# Fitting a helical minibinder to a cupin's mixed surface

A surface that mixes oily side chains, acidic groups and exposed backbone poses an awkward chemical problem: a binder has to cover the nonpolar patches without stranding polar groups away from water. This site on a cupin type-2 domain-containing protein has all three features, and its partner here is a 72-residue minibinder. All structures and effects on binding are computed rather than measured, so they may be mistaken.

Target sequence: MPKKLSDFPVHLGRGGLAATLPAFTGEMQWYEEYERLYPDDGAEGRLVSLHTFSSPWTMWEMHPKGHELVFCISGDLVLIRELPDGTEQRVALTAGDYAINPPGVWHTADVEGEASVVFITAGEGTCHRQRIPSDV

Starting binder: KKKKKEEILKEIEKLREEAKKLMKEIDEIIKKMNKQGNYFNRFRVYRKAGKKYKKLYKIFREIKELKAELKQ

Predicted structure:
Amino acid sequence: MPKKLSDFPVHLGRGGLAATLPAFTGEMQWYEEYERLYPDDGAEGRLVSLHTFSSPWTMWEMHPKGHELVFCISGDLVLIRELPDGTEQRVALTAGDYAINPPGVWHTADVEGEASVVFITAGEGTCHRQRIPSDV
Amino acid sequence: KKKKKEEILKEIEKLREEAKKLMKEIDEIIKKMNKQGNYFNRFRVYRKAGKKYKKLYKIFREIKELKAELKQ
């Protein structure tokens, strides 16, 4: 039976492995369980997920140990990166577009309306920090 | 006129202090998440902080509205 990626993310692992993960909850416990499932994959493991957004992101995110593919499948997303020189790079994505976040690059996003996005993430060691709107 | 602007500035300061408290609470939750090992964190799925974020962004909206009033 087919599965919805938004409900059941996929782990891509060593040796060409593709495995369906438990039902996504978004809770810390889900991520902790995922980390225990494929301990030998380490930084080679990639999480494939789909999320739909209707508002700007509230946090910056950074993946220190690998690249992240950001693939817009519907709607419009503006990916915002903090470059090493301290400036912001804005990358507009619409359906069919993708961008790749290098390791160590803080990123966030704006959404006007709705966007559905597939992420392929080497997520070991991922960190967050708060995002503050510039006009407050 | 002068009093109204002073009242708006006081309200903005009150809202900023309330936001600062919420930001500290959210920051503690984020720090705890960052310490909990080598798991994937997704930027937007964060059940314990969700209500605090909703409240914080309402405050930010109120501040923006008050700042627009000052410019009139």

The binder has two helices joined by a short loop. At the start, its first helix lies along target C127 to I132, its loop meets target Y31, Y34 and E35, and its second helix reaches target P133 to V136. Each variant is built from and compared with the reference, the best design so far.

## F to Y at position 40, V to A at position 45, F to V at position 60

These changes are computed to be neutral together, so the starting design remains the reference. In the loop, Y40 keeps the phenylalanine's contacts with target Y31, Y34, L47 and G123. On the second helix, A45 meets target M59, while V60 retains target P133 but loses I132 and V136. New contacts from the first helix may compensate.

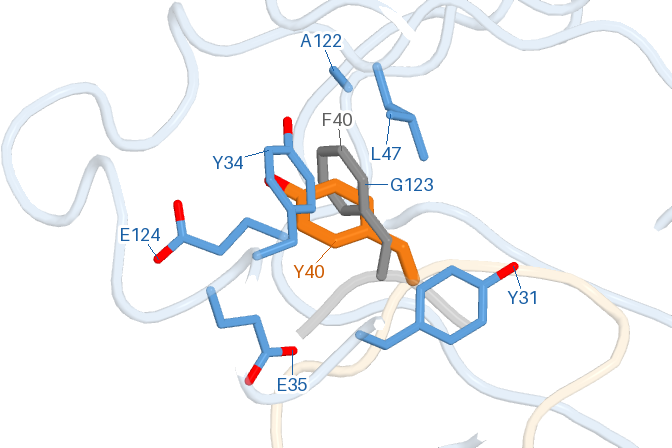
F to Y at position 40, with the old side chain gray, the new one orange, and target residues including Y31, Y34 and L47 blue. Dashes in these pictures mark polar contacts in a single prediction; only those that persist from model to model count as bonds in the text.

## R to Q at position 42

Glutamine leaves predicted binding about the same and is not kept. Early in the second helix, R42 forms a salt bridge with target E61. Q42 instead hydrogen-bonds to E61 through its backbone and rests against target W57 and F119, apparently an even trade.

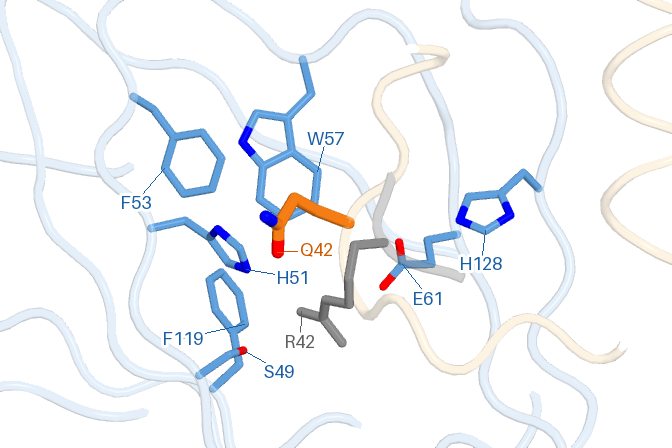
R to Q at position 42, near target W57, E61 and F119.

## I to V at position 30, F to K at position 40, I to V at position 63

This variant is expected to be a weaker binder and is dropped. In the reference, I30 touches target H128 and Q130, F40 sits among target Y31, Y34 and L47, and I63 meets target V136. Trimming two nonpolar side chains and charging a third plausibly erodes that packing, but the variant cannot be placed reliably.

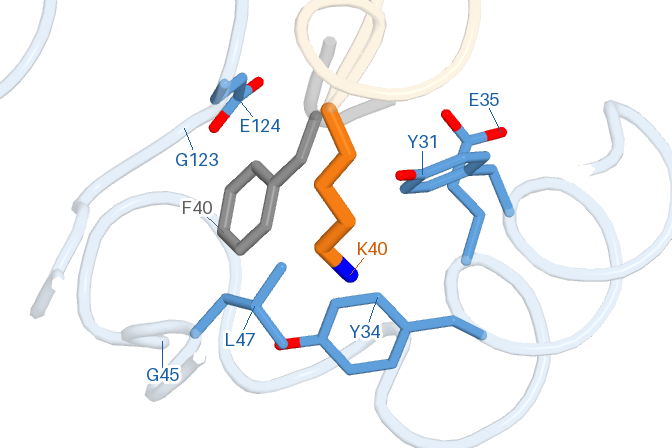
F to K at position 40, near target Y31, Y34 and L47.

## D to N at position 27

Removing this charge makes no appreciable difference to predicted binding, and D27 stays. Both side chains only graze target Q130 from the first helix, so there seems little to gain or lose.

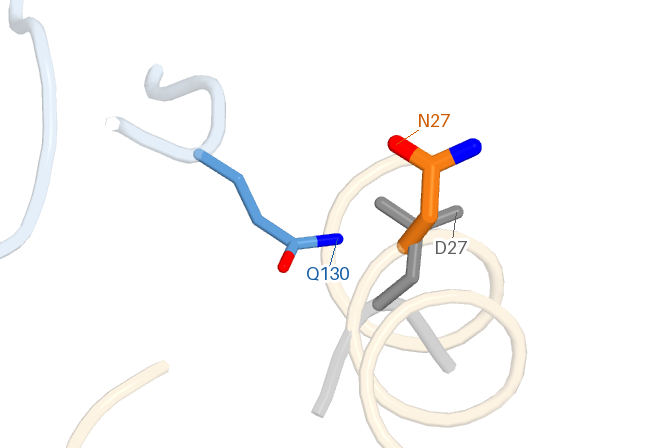
D to N at position 27, beside target Q130.

## I to E at position 30

Glutamate is computed to be unfavorable and is set aside. Isoleucine lays a nonpolar surface against target H128 and Q130, where a carboxylate would probably pay a price for shedding water. No dependable model of the new complex is available to check this.

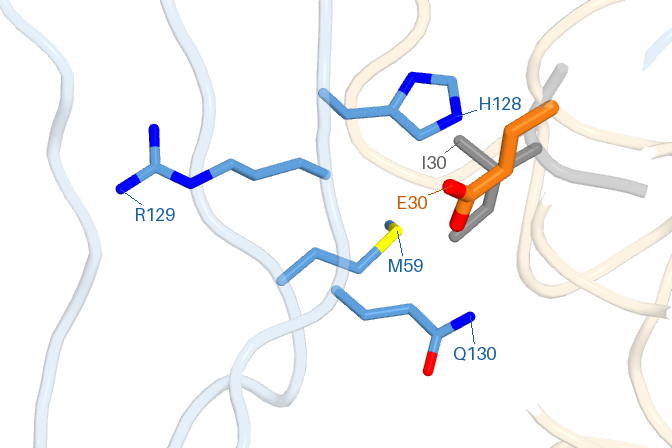
I to E at position 30, near target M59, H128 and Q130.

## N to Q at position 38, F to Y at position 40, R to F at position 42

The trio is expected to bind much like the reference, which stands. Q38 loses the asparagine's backbone hydrogen bond to target E35, Y40 retains only target Y31, and F42 exchanges the salt bridge to target E61 for contact with M59. The contacts do not explain why these losses are tolerated.

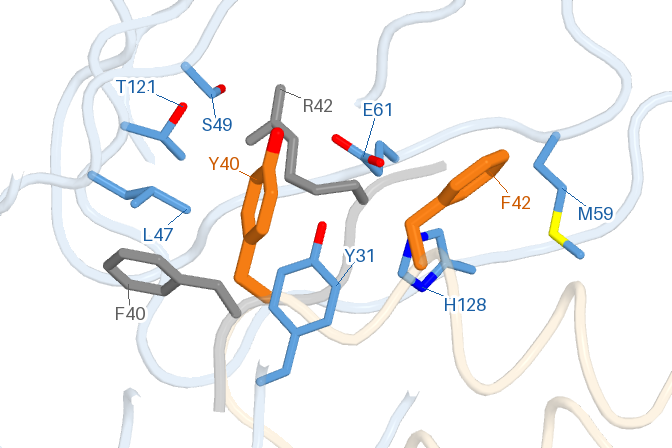
F to Y at position 40 and R to F at position 42, near target Y31, M59 and E61.

## Y to H at position 53

Histidine is computed to be favorable, and this variant becomes the reference. Midway along the second helix, tyrosine leans on target M59, whereas histidine touches target T58 and hydrogen-bonds to it. The smaller, nitrogen-containing ring probably suits the threonine's polar character.

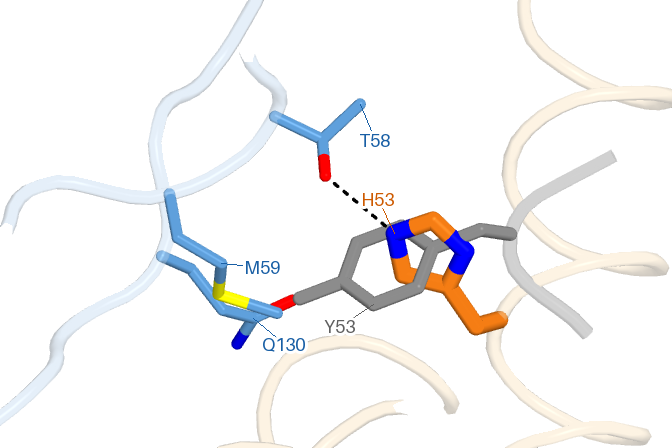
Y to H at position 53, near target T58 and M59.

## I to L at position 26, F to L at position 43, F to M at position 60

A much weaker binder is expected from this combination, so it is discarded. In the reference, I26 contacts target Q130, F43 meets target H51, and F60 covers target P133 and V136. The replacements remain hydrophobic, suggesting that shape matters, but their positions are uncertain and no single change can be blamed.

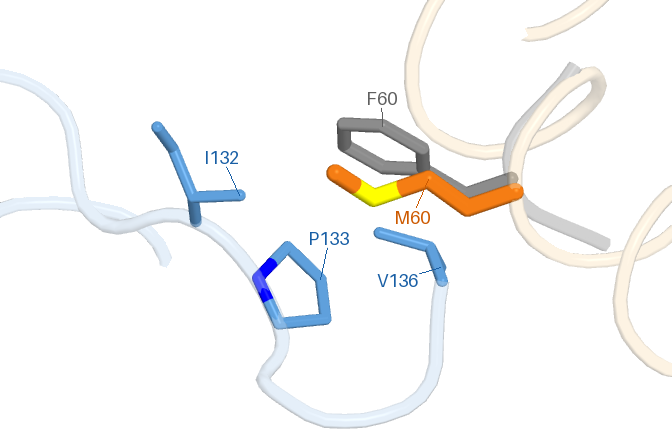
F to M at position 60, with the variant overlaid on the earlier design's pose near target I132, P133 and V136.

## Y to Q at position 39, N to P at position 41, F to P at position 43

The computed effect is neutral, and nothing is carried forward. Q39 gives up the tyrosine's contacts with target Y34 and G123 but makes backbone hydrogen bonds to E35 and E124. P41 trades a backbone hydrogen bond to target H128 for contact with T126, while P43 loses target H51. Gains and losses seem to cancel.

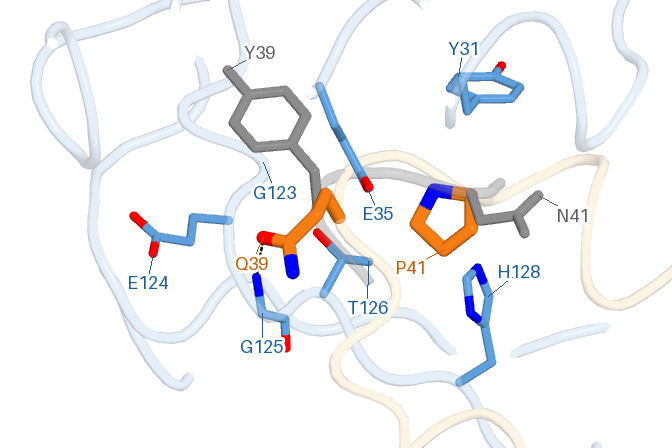
Y to Q at position 39 and N to P at position 41, near target E35, E124 and T126.

## M to Q at position 23, N to P at position 41, F to Y at position 60

This variant is expected to be a stronger binder, and all three changes join H53 in the reference. Q23 preserves the backbone hydrogen bond to target Q130 and contact with I132, and Y60 still covers target P133 and V136. P41 swaps the bond to target H128 for packing against Y31. Proline often suits the start of a helix and may steady this one, though the gain belongs to the set.

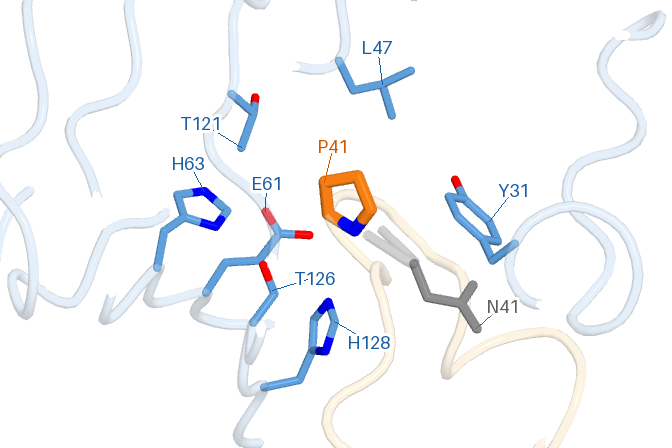
N to P at position 41, with the old binder overlaid on the new pose near target Y31, T126 and H128.

## Q to H at position 23, I to L at position 30, I to Y at position 63

Together these are computed to be strongly unfavorable and are not kept. H23 adds hydrogen bonds to target Q130, I132 and S134, L30 keeps the isoleucine's partners, and Y63 bonds to the backbone of target V136. Elsewhere, Y57 loses its bond to target R131, Y60 leaves target P133, and F43 leaves target F53. The new bonds may come at the expense of the wider fit.

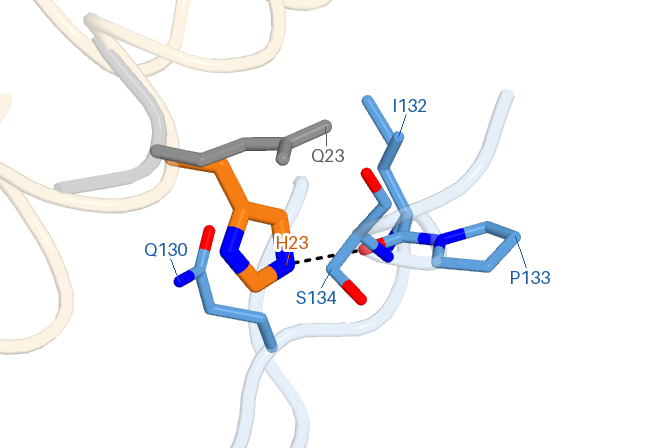
Q to H at position 23, with the old binder overlaid on the new pose near target Q130, I132 and S134.

## I to E at position 30, R to V at position 44, Y to H at position 60

The result is expected to be a far weaker binder, leaving the reference in place. There, I30 lies against target M59, H128 and R129, R44 against target M28, and Y60 against target P133 and V136. The variant has no trustworthy bound model, but E30 is a likely contributor, given its earlier effect alone.

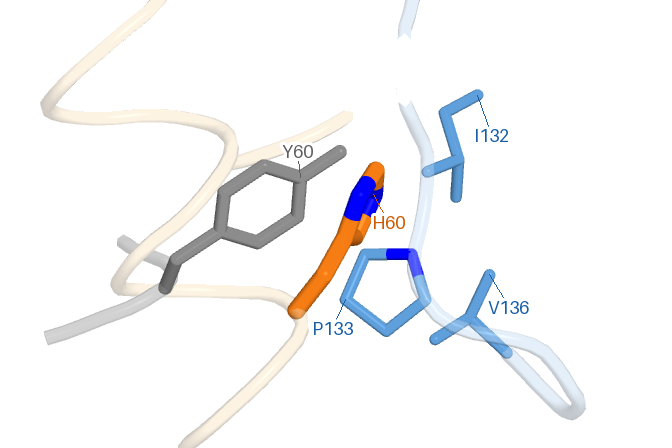
Y to H at position 60, near target I132, P133 and V136.

## Y to F at position 39

Deleting the hydroxyl is computed to be neutral, so Y39 remains. Phenylalanine loses target Y34 and G123 but keeps contact with E124 and the backbone hydrogen bond to E35. That bond needs no hydroxyl, which may explain the tolerance.

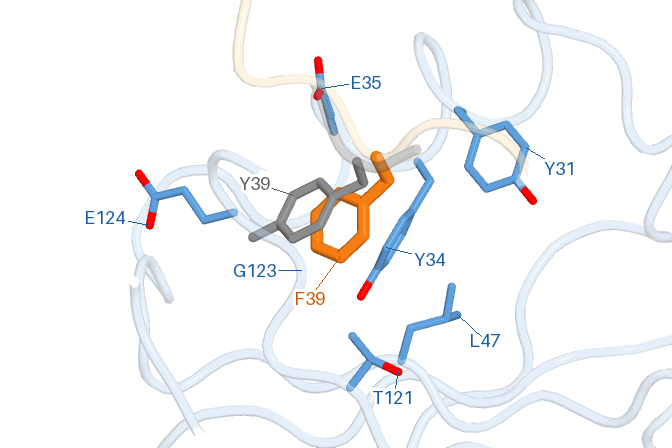
Y to F at position 39, near target Y34, E35 and E124.

## N to T at position 38, Y to N at position 39, I to Y at position 63

This set is computed to be highly unfavorable and is dropped. T38 gains a backbone hydrogen bond with target G125, N39 loses target Y34 and G123, and Y63 still touches target V136. Since F39 sheds the same contacts harmlessly, losses elsewhere may matter more: Q23 leaves target I132, and R42 loses target F119 and a salt bridge to E68.

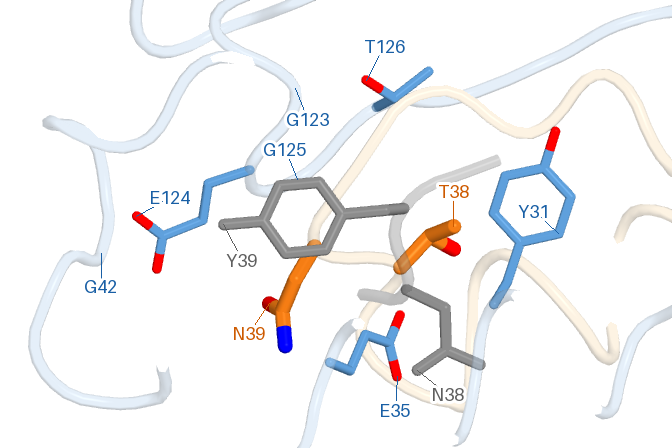
Y to N at position 39 and N to T at position 38, near target E35, E124 and G125.

## R to F at position 44

Predicted binding holds level with phenylalanine, and R44 is retained. The ring keeps the arginine's contact with target M28 and adds Y31, while binder M33 also reaches M28. The extra packing may only offset the loss of a positive charge near an acidic target helix.

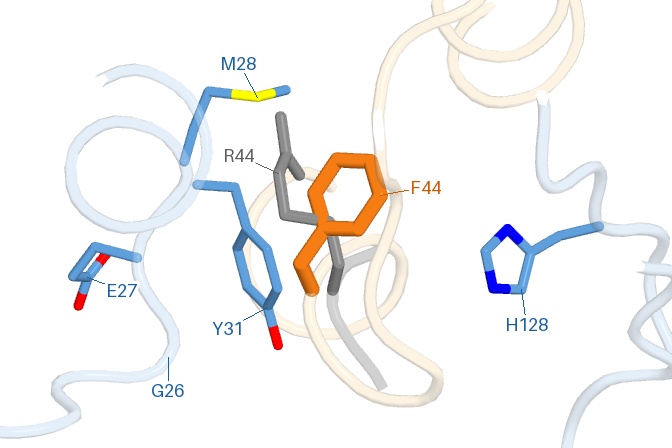
R to F at position 44, near target M28 and Y31.

## I to Q at position 30

Glutamine is expected to give a much weaker binder and is rejected. It replaces the isoleucine nestled against target M59, H128 and R129, and no clear binding arrangement emerges. Because glutamine is uncharged, this position appears sensitive to polarity or shape, beyond any effect of charge.

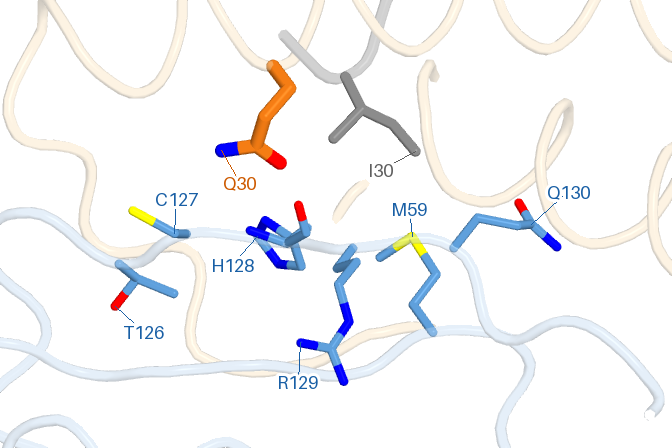
I to Q at position 30, near target M59, H128 and R129.

## F to L at position 40

Leucine has little computed effect, and F40 stays. In this reference the ring rests on target Y31, whereas leucine only brushes Y31, L47, G123 and T126. Binder F43 also loses target F53. An aromatic ring at position 40 seems dispensable in this setting.

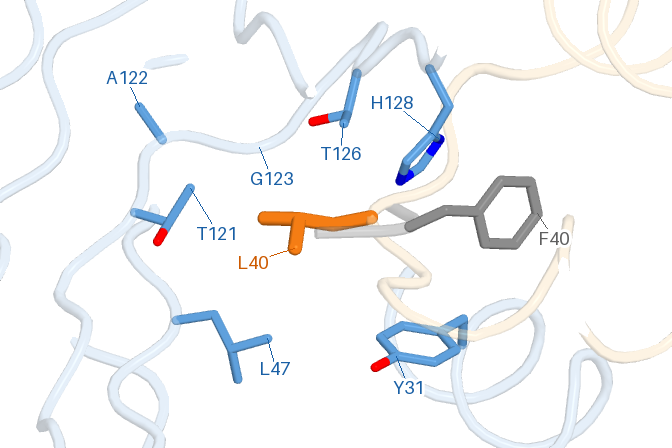
F to L at position 40, near target Y31, L47 and G123.

## R to L at position 42, F to P at position 43, R to K at position 47

These changes are computed to be favorable, and all enter the reference. L42 gives up salt bridges to target E61 and E68 and settles against H128. P43 meets target M28 and Y31 in place of F53 and W57, and K47 exchanges a salt bridge to target E27 for contact with M28.

Nearby, N38 gains a backbone hydrogen bond with target G125, F40 reaches target Y34, and P41 meets target T126. The start of the second helix appears to reseat around nonpolar contacts, though no variant separates the three contributions.

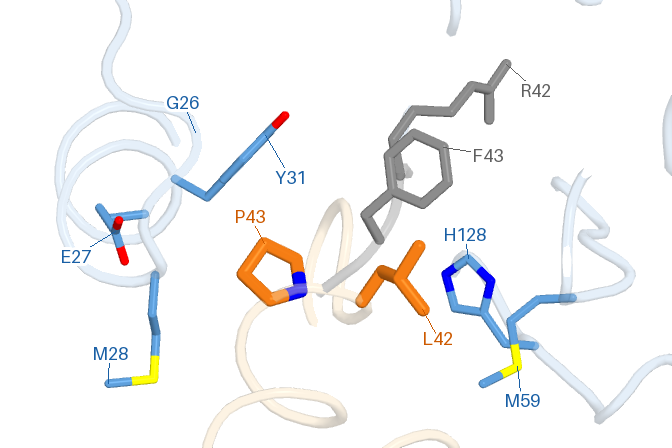
R to L at position 42 and F to P at position 43, with the old binder overlaid on the new pose near target M28, Y31 and H128.

## R to Q at position 16, N to G at position 38, V to L at position 45

A weaker binder is expected, so the reference holds. Q16 loses the arginine's hydrogen bond to the backbone of target V136. G38 keeps the bond with target G125 but may loosen the loop. L45 gains target M59 as binder Y46 loses it, suggesting competition, and R44 no longer packs against target E32.

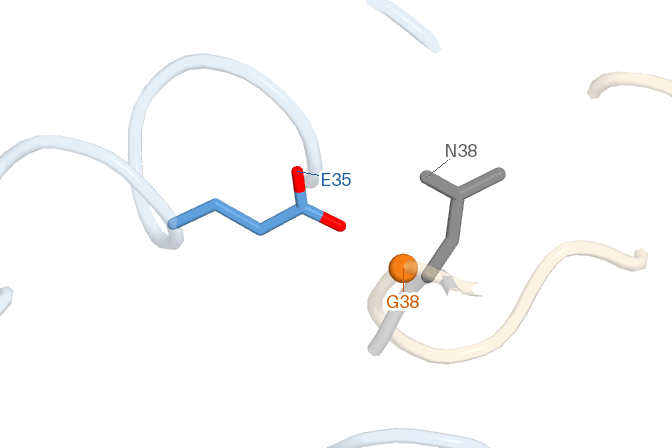
N to G at position 38, near target E35.

## What this target wants from a binder

The best design carries M to Q at position 23, N to P at 41, R to L at 42, F to P at 43, R to K at 47, Y to H at 53 and F to Y at 60. It is expected to be a far stronger binder than the start, and its interface is modelled with confidence.

Final binder: KKKKKEEILKEIEKLREEAKKLQKEIDEIIKKMNKQGNYFPLPRVYKKAGKKHKKLYKIYREIKELKAELKQ

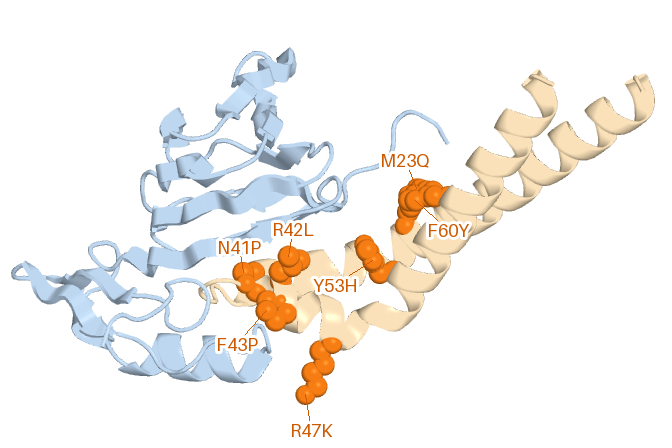
The whole final complex, with the target pale blue, the binder pale orange and side chains that differ from the start as orange spheres.

On the first helix, the predictions favor isoleucine at position 30, against target M59 and H128. Hydrogen bonds flank it, from Q23 and D27 to target Q130 and from N34 to the backbone of target H128.

Around the loop, they favor backbone hydrogen bonds from positions 38 and 39 to target G125 and E35, and a hydrophobic residue at 40 facing target Y31. P41, L42 and P43 together cover target T126, H128, M28 and Y31, while R44 pairs with target E32 and E35.

Farther along, they favor histidine at 53 beside target T58, the only gain traced to a single change. Y57, Y60 and I63 supply aromatic and aliphatic surface for the target's P133 to V136 stretch, and K64 pairs with target D135.

The clearest thing to avoid is a polar side chain such as E or Q at position 30. Tyrosine at 63 and lysine at 40 are also suspect, though neither is tested alone. Across these predictions, an added contact or hydrogen bond is no guarantee of a gain, so each change needs judging by what happens to the whole interface.